# A nanobody against a CooT family nickel-binding protein

The target was a CooT family nickel-binding protein from Chloroflexota.

Target sequence: MCLSNIFYVDSNGQQQEVMRDVAWMEAHDNGFLFVGLLGEQKFVQGEVRTIDFMDKHSVVLGVNIARHEQVSHASF

Starting nanobody, numbered sequentially rather than by an antibody scheme: DVQLVESGGGLVQAGGSLRVSCAASGRTSSIGFMGWFRQAPGKEREFVAAIYWNGDLTYYADSVKGRFTISRDSAKNTVYLQMNSLKPEDTAVYYCAAILQRPVMTLTGAGSYDYWGQGTQVTVSS

All structures and binding outcomes described here were computed, and none was checked by experiment.

## The middle of CDR3

Thr106Asp made no appreciable difference to predicted binding. In the binder's CDR3, threonine and aspartate both rested against target Lys42. A negative charge beside a lysine might seem attractive, but no salt bridge appeared, and the starting design remained the baseline.

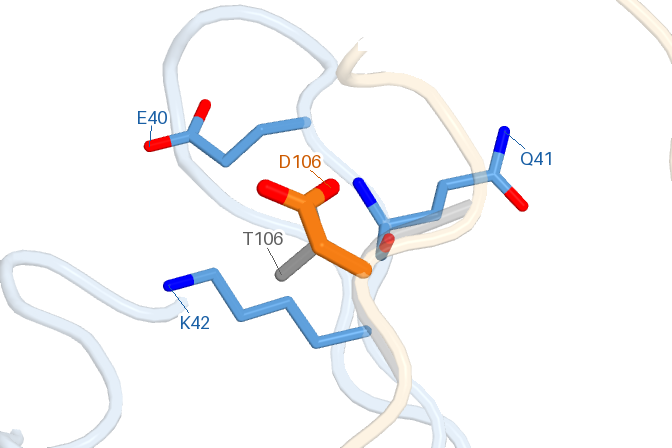
Thr106Asp, with the old side chain in gray, the new one in orange, and target Glu40, Gln41 and Lys42 in blue. The close-ups each come from a single predicted structure, whose polar contacts are dashed; some don't hold up in repeat predictions, and the text doesn't count them.

Following Val104Ile + Thr106Asp, the target was predicted to be bound better than by the baseline. Isoleucine kept valine's contacts with target Val18 and Val44 and, being one carbon larger, also reached Tyr8 and Gln16. Binder Asp106 again lay against target Lys42. Since Thr106Asp alone had been neutral, the wider packing was a plausible source of the gain, although Val104Ile was not tested alone. Both mutations entered the baseline.

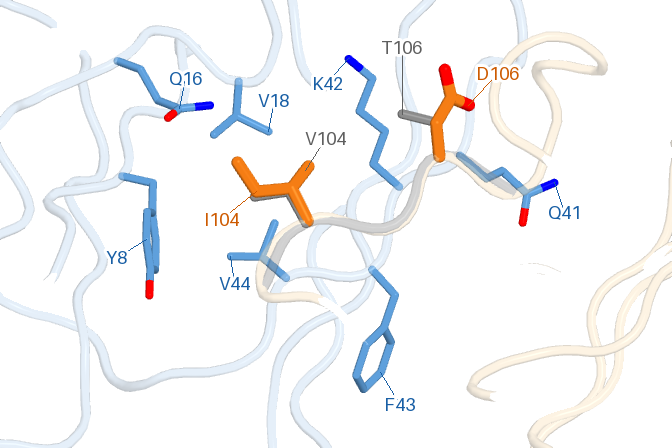
Val104Ile + Thr106Asp, with target Tyr8, Gln16, Val18, Lys42 and Val44.

## Around target Phe43

The Phe33Val + Leu107Gln substitutions greatly reduced predicted affinity. In CDR1, Phe33 had packed against target Phe43, whereas the smaller valine found no lasting partner. In CDR3, Gln107 kept leucine's contacts, touched target Lys42 and added a hydrogen bond to the backbone of target Phe43. Other contacts shifted, and binder Tyr59 lost its hydrogen bond to target His28. The missing aromatic contact was a likely cause, but this mutant could not separate the two mutations, and neither was kept.

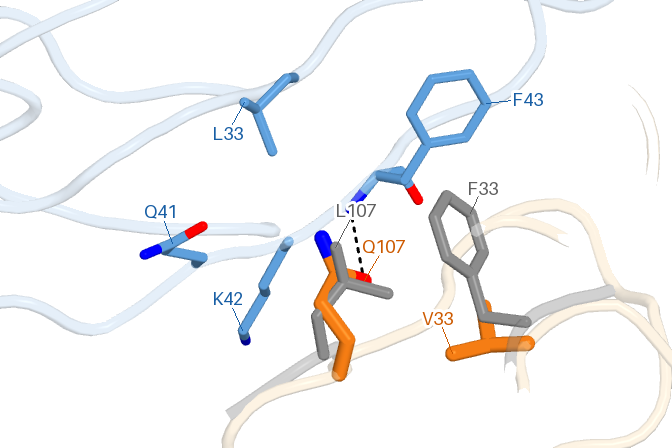
Phe33Val + Leu107Gln, with target Leu33, Gln41, Lys42 and Phe43.

With Tyr59Ile + Ile104Asn in place, the modelled binder appeared to match the baseline. In CDR2, Ile59 gave up the hydrogen bond to target His28 but kept Leu33 and reached Gln41. The polar Asn104 only grazed the target, where isoleucine had packed broadly. New contacts from binder Tyr52, Leu57 and Leu107 may have offset the losses. The baseline was unchanged.

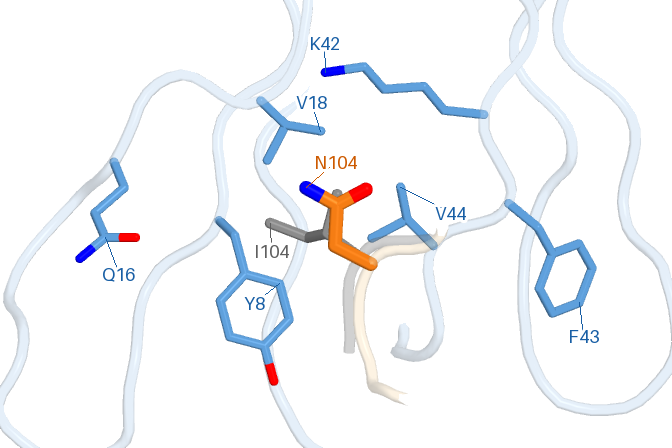
Ile104Asn, with target Tyr8, Gln16, Val18 and Val44.

## CDR3 along the target strand

Asp106Asn left predicted binding about the same and was not adopted. The neutral amide lay against target Lys42 just as the carboxylate had, suggesting that this position did not need a negative charge.

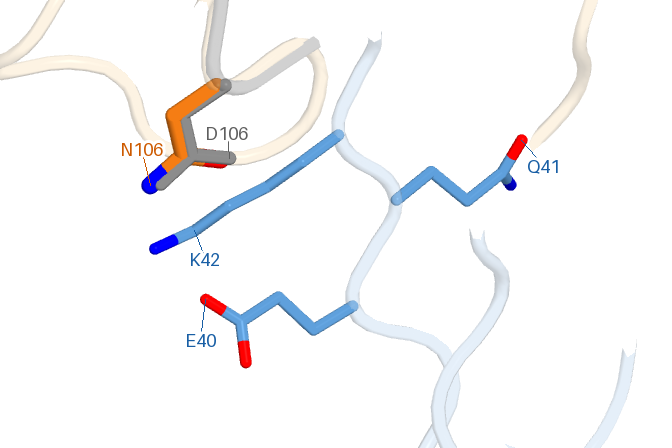
Asp106Asn, with target Glu40, Gln41 and Lys42.

Following Asp106Glu, the target was expected to be bound less well than by the baseline. Glutamate retained both the charge and the contact with target Lys42, and binder Tyr52 gained a contact with target Asn30, so the contacts did not explain the decline. A longer, more flexible side chain may have been harder to accommodate. Asp106 stayed.

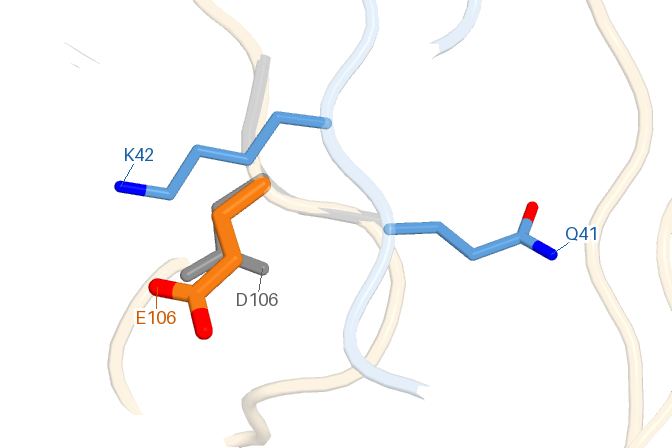
Asp106Glu, with target Gln41 and Lys42.

The Met105Glu substitution sharply reduced predicted affinity. Methionine had packed against target Gln45 while its backbone hydrogen-bonded to that of target Phe43. The mutant could not be placed reliably on the target, so its contacts were unknown. One possible reason was the cost of stripping water from a charged group beside the paired backbones. Met105 was retained.

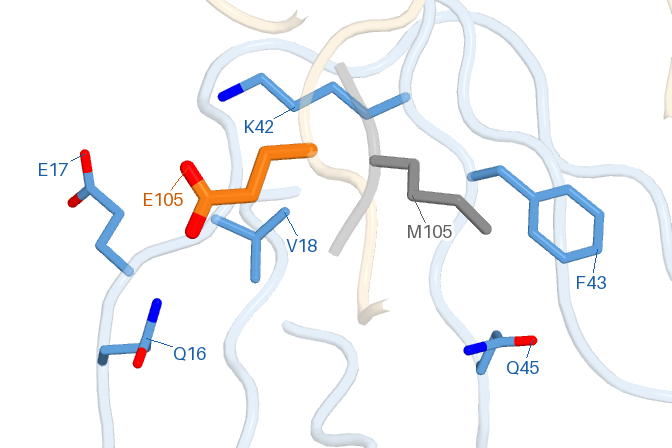
Met105Glu laid onto the earlier design's pose, with target Val18, Lys42, Phe43 and Gln45.

## CDR1 and CDR3 opposite target residues 39 to 45

With Phe33Val alone in place, the binder was predicted to fall far short of the baseline. The contact with target Phe43 vanished again, as did those of binder Tyr59 with target His28 and binder Met105 with target Gln45. This mutation was therefore sufficient for a large loss without Leu107Gln, probably because valine could not span the gap that the ring had filled. It was discarded.

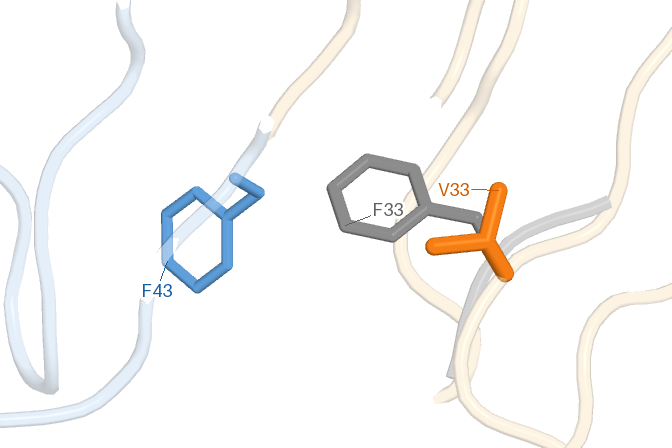
Phe33Val, with target Phe43.

Pro103Gly + Met105Ile made computed binding much weaker. Pro103 had rested on target Tyr8 and shared a backbone hydrogen bond with target Gln45, close to the bond between binder Met105 and target Phe43. No dependable bound arrangement emerged for the mutant. Glycine may have loosened the loop, or the branched isoleucine may have fitted poorly, but their effects could not be separated. Neither was carried forward.

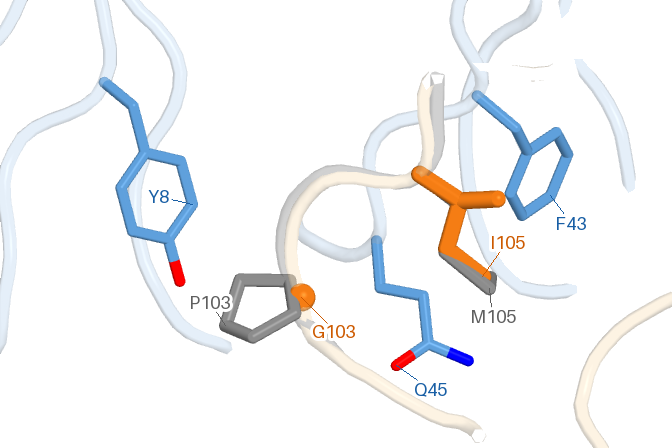
Pro103Gly + Met105Ile, with target Tyr8, Phe43 and Gln45.

Following Asp106Arg, the target was predicted to be bound far more weakly than by the baseline. Arginine still touched target Lys42, bringing two positive side chains together. With threonine, aspartate and asparagine comparable and glutamate worse, the simplest inference was that length carried a penalty here and positive charge added to it. The baseline kept aspartate.

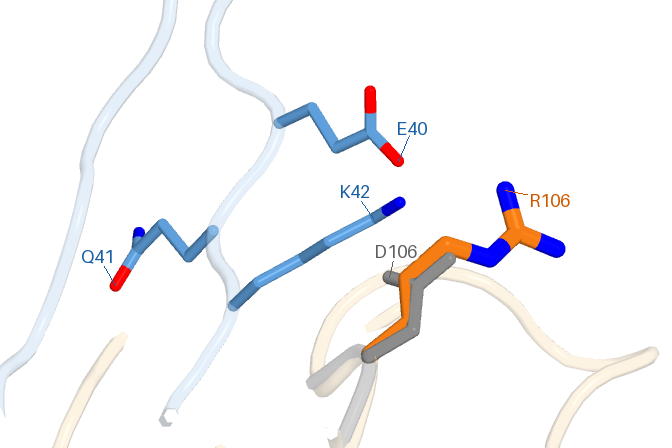
Asp106Arg, with target Glu40, Gln41 and Lys42.

The Thr108Gln substitution lowered modelled affinity and was rejected. Threonine had packed against target Glu40 and Gln41 and hydrogen-bonded to the Gln41 backbone. Glutamine exchanged these contacts for a hydrogen bond to the backbone of target Gly39. A short side chain with a hydroxyl seemed better suited to lying close against the strand.

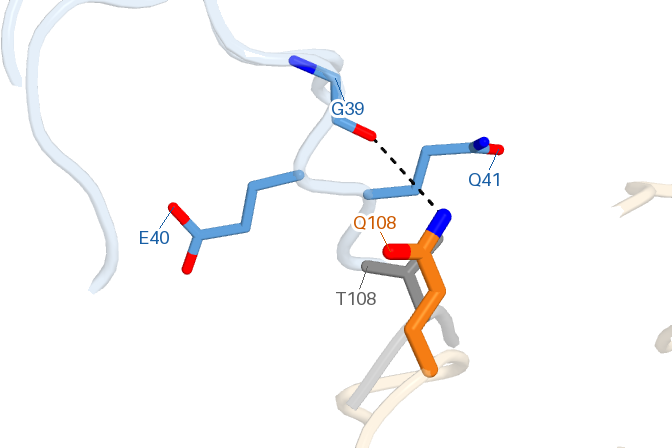
Thr108Gln, with target Gly39, Glu40 and Gln41.

With Ile104Val + Ser112Gly in place, the binder was computed to perform about as well as the baseline. Valine lost target Gln16 but held Tyr8, Val18 and Val44, and binder position 112 made no persistent target contact in either form. This result cautioned against crediting the earlier gain wholly to isoleucine, although an indirect effect of Gly112 could not be excluded. The baseline stood.

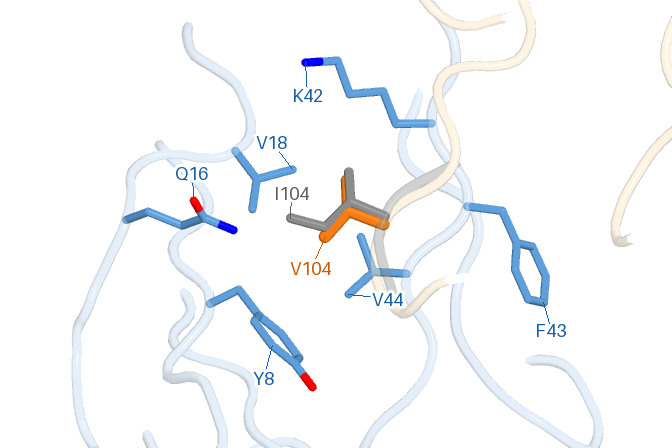
Ile104Val, with target Tyr8, Gln16, Val18 and Val44.

The Arg102Lys substitution was neutral with respect to predicted affinity. Both residues hydrogen-bonded to target Gln45 through their own backbone, which presumably made one long, positive side chain as serviceable as the other. Arg102 remained.

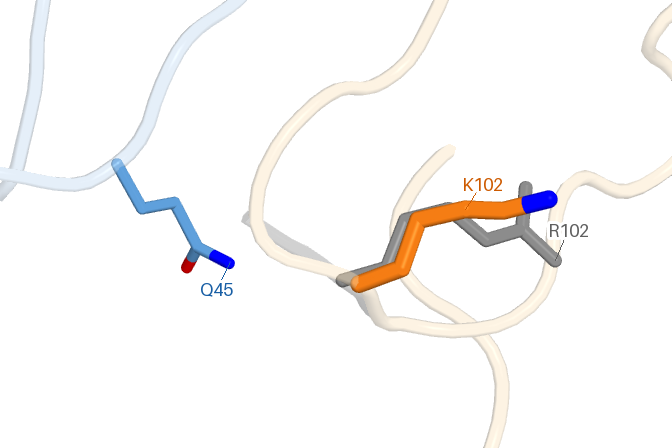
Arg102Lys, with target Gln45.

## The loops facing target His28, Phe43 and Tyr8

Leu57Gln made predicted binding stronger. In CDR2, leucine had touched target His28 and Phe43. Glutamine kept only His28, and binder Tyr59 now packed against that histidine too. A polar amide may have better suited the neighboring target loop of Asp29 and Asn30, and later models did show Gln57 hydrogen-bonding to Asn30. The mutation joined Val104Ile + Thr106Asp in the baseline.

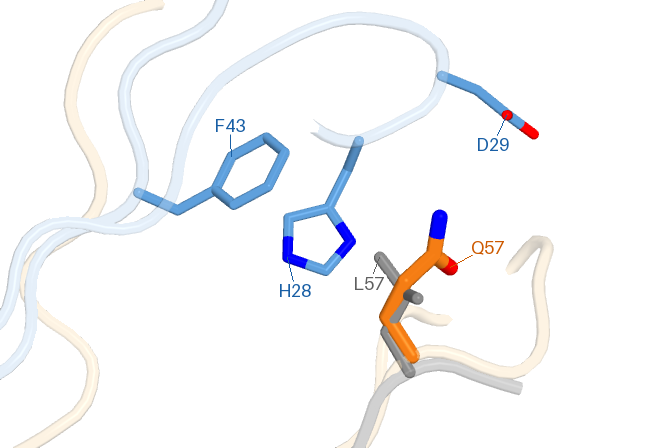
Leu57Gln, with target His28, Asp29 and Phe43.

Following Pro103Tyr + Ile104Leu, the target was expected to be held less tightly than by the new baseline. Tyr103 preserved proline's contacts with target Tyr8 and Gln45. Leu104 kept target Val18 but traded Tyr8 and Gln16 for Lys42. Binder Arg102 also lost its bond to target Gln45, and binder Leu107 its packing against target Phe43. A bulkier ring, different branching or both may have disturbed the seating of CDR3, and the pair was dropped.

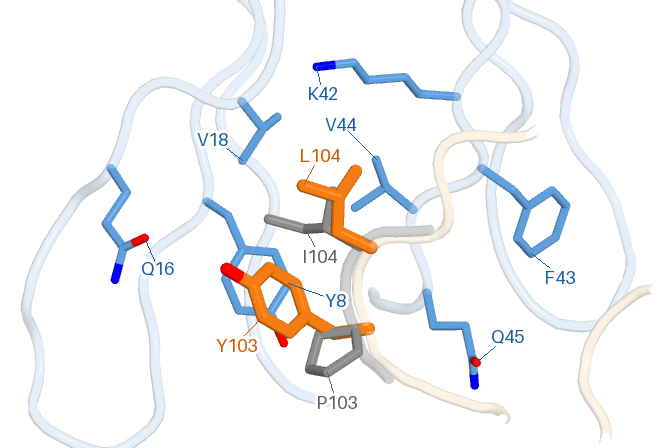
Pro103Tyr + Ile104Leu, with target Tyr8, Gln16, Val18, Lys42 and Gln45.

The Tyr59Phe substitution enhanced predicted affinity. Removing the hydroxyl ended the hydrogen bond to target His28, but the ring stayed against target His28 and Leu33 and now reached Phe43. The added nonpolar packing apparently outweighed both that loss and the loss of the bond from binder Arg102 to target Gln45. This agreed with the earlier Tyr59Ile double mutant, in which the His28 bond had also seemed dispensable. Phe59 entered the baseline.

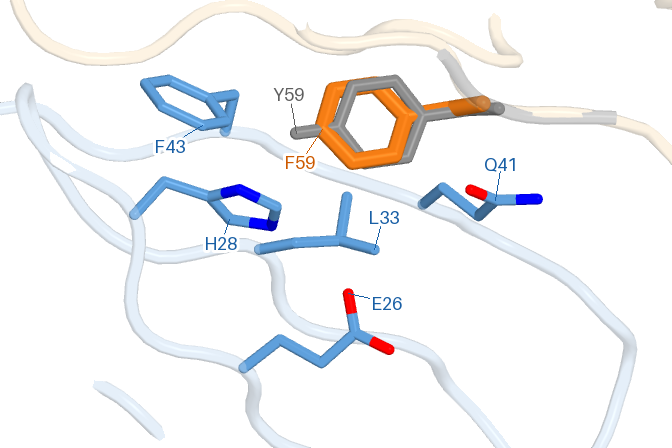
Tyr59Phe, with target Glu26, His28, Leu33, Gln41 and Phe43.

With Phe33Trp in place, the modelled binder underperformed the baseline by a wide margin. Tryptophan still lay against target Phe43, while binder Ile104 gained target Val44 and binder Leu107 stopped packing against target Gln41. These modest shifts did not explain so large a drop. Taken with Phe33Val, the result suggested a site sensitive to size and shape in both directions. Phe33 was kept.

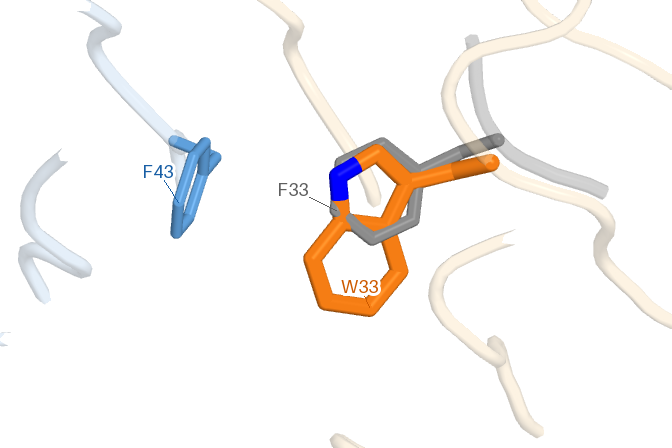
Phe33Trp, with target Phe43.

Pro103Ala made little difference to computed binding. Alanine preserved the contact with target Tyr8 and the backbone bond with target Gln45, so the proline ring seemed unnecessary for either. A close approach between the negative charges of binder Asp106 and target Glu40 disappeared without evident net benefit. The baseline kept proline.

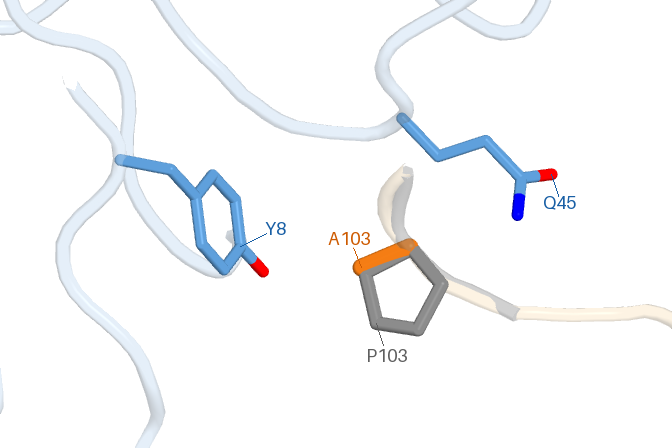
Pro103Ala, with target Tyr8 and Gln45.

Following Gln57Ser, the target was predicted to be bound about as well as by the baseline. Serine still touched target His28 and hydrogen-bonded to it instead of Asn30, while binder Thr108 lost its backbone pairing with target Gln41. The similar showing of two differently sized residues suggested that polarity mattered more than length at position 57. Gln57 was retained.

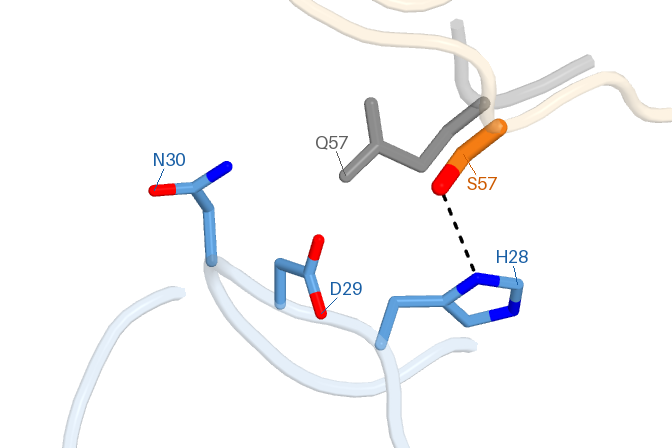
Gln57Ser, with target His28, Asp29 and Asn30.

## The interface as a whole

The best design carried Leu57Gln + Tyr59Phe + Val104Ile + Thr106Asp. It was predicted to bind far better than the starting nanobody, and its interface was modelled with confidence.

Final sequence: DVQLVESGGGLVQAGGSLRVSCAASGRTSSIGFMGWFRQAPGKEREFVAAIYWNGDQTFYADSVKGRFTISRDSAKNTVYLQMNSLKPEDTAVYYCAAILQRPIMDLTGAGSYDYWGQGTQVTVSS

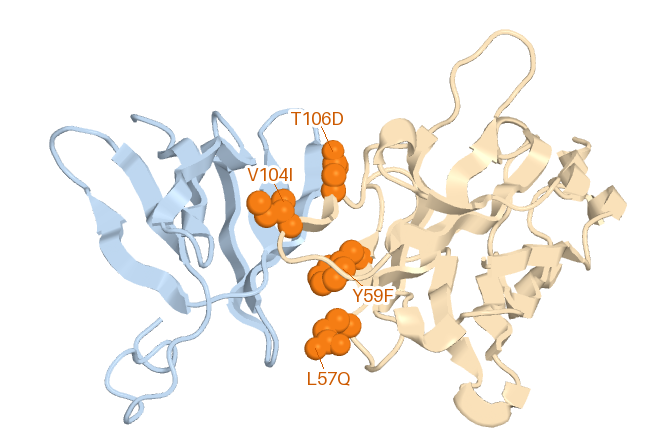
The final complex, with the target in pale blue, the binder in pale orange and the side chains that differ from the start as orange spheres.

The predictions favored a CDR3 that paired its backbone with a target strand, joining binder residues 103, 105 and 107 to target Gln45, Phe43 and Gln41, respectively. Along this stretch they favored proline or alanine at 103, methionine at 105, a short polar residue at 106 and threonine at 108. Isoleucine at 104 packed most broadly around target Tyr8, Gln16 and Val18, although valine and asparagine were tolerated alongside other mutations.

Outside CDR3, they favored phenylalanines at binder positions 33 and 59, both against target Phe43, and a polar residue such as glutamine or serine at 57, beside target His28. The changes they disfavored were shrinking or enlarging Phe33, placing glutamate at 105, combining glycine at 103 with isoleucine at 105, combining tyrosine at 103 with leucine at 104, and lengthening the side chains at 106 or 108, above all with an arginine at 106 beside target Lys42.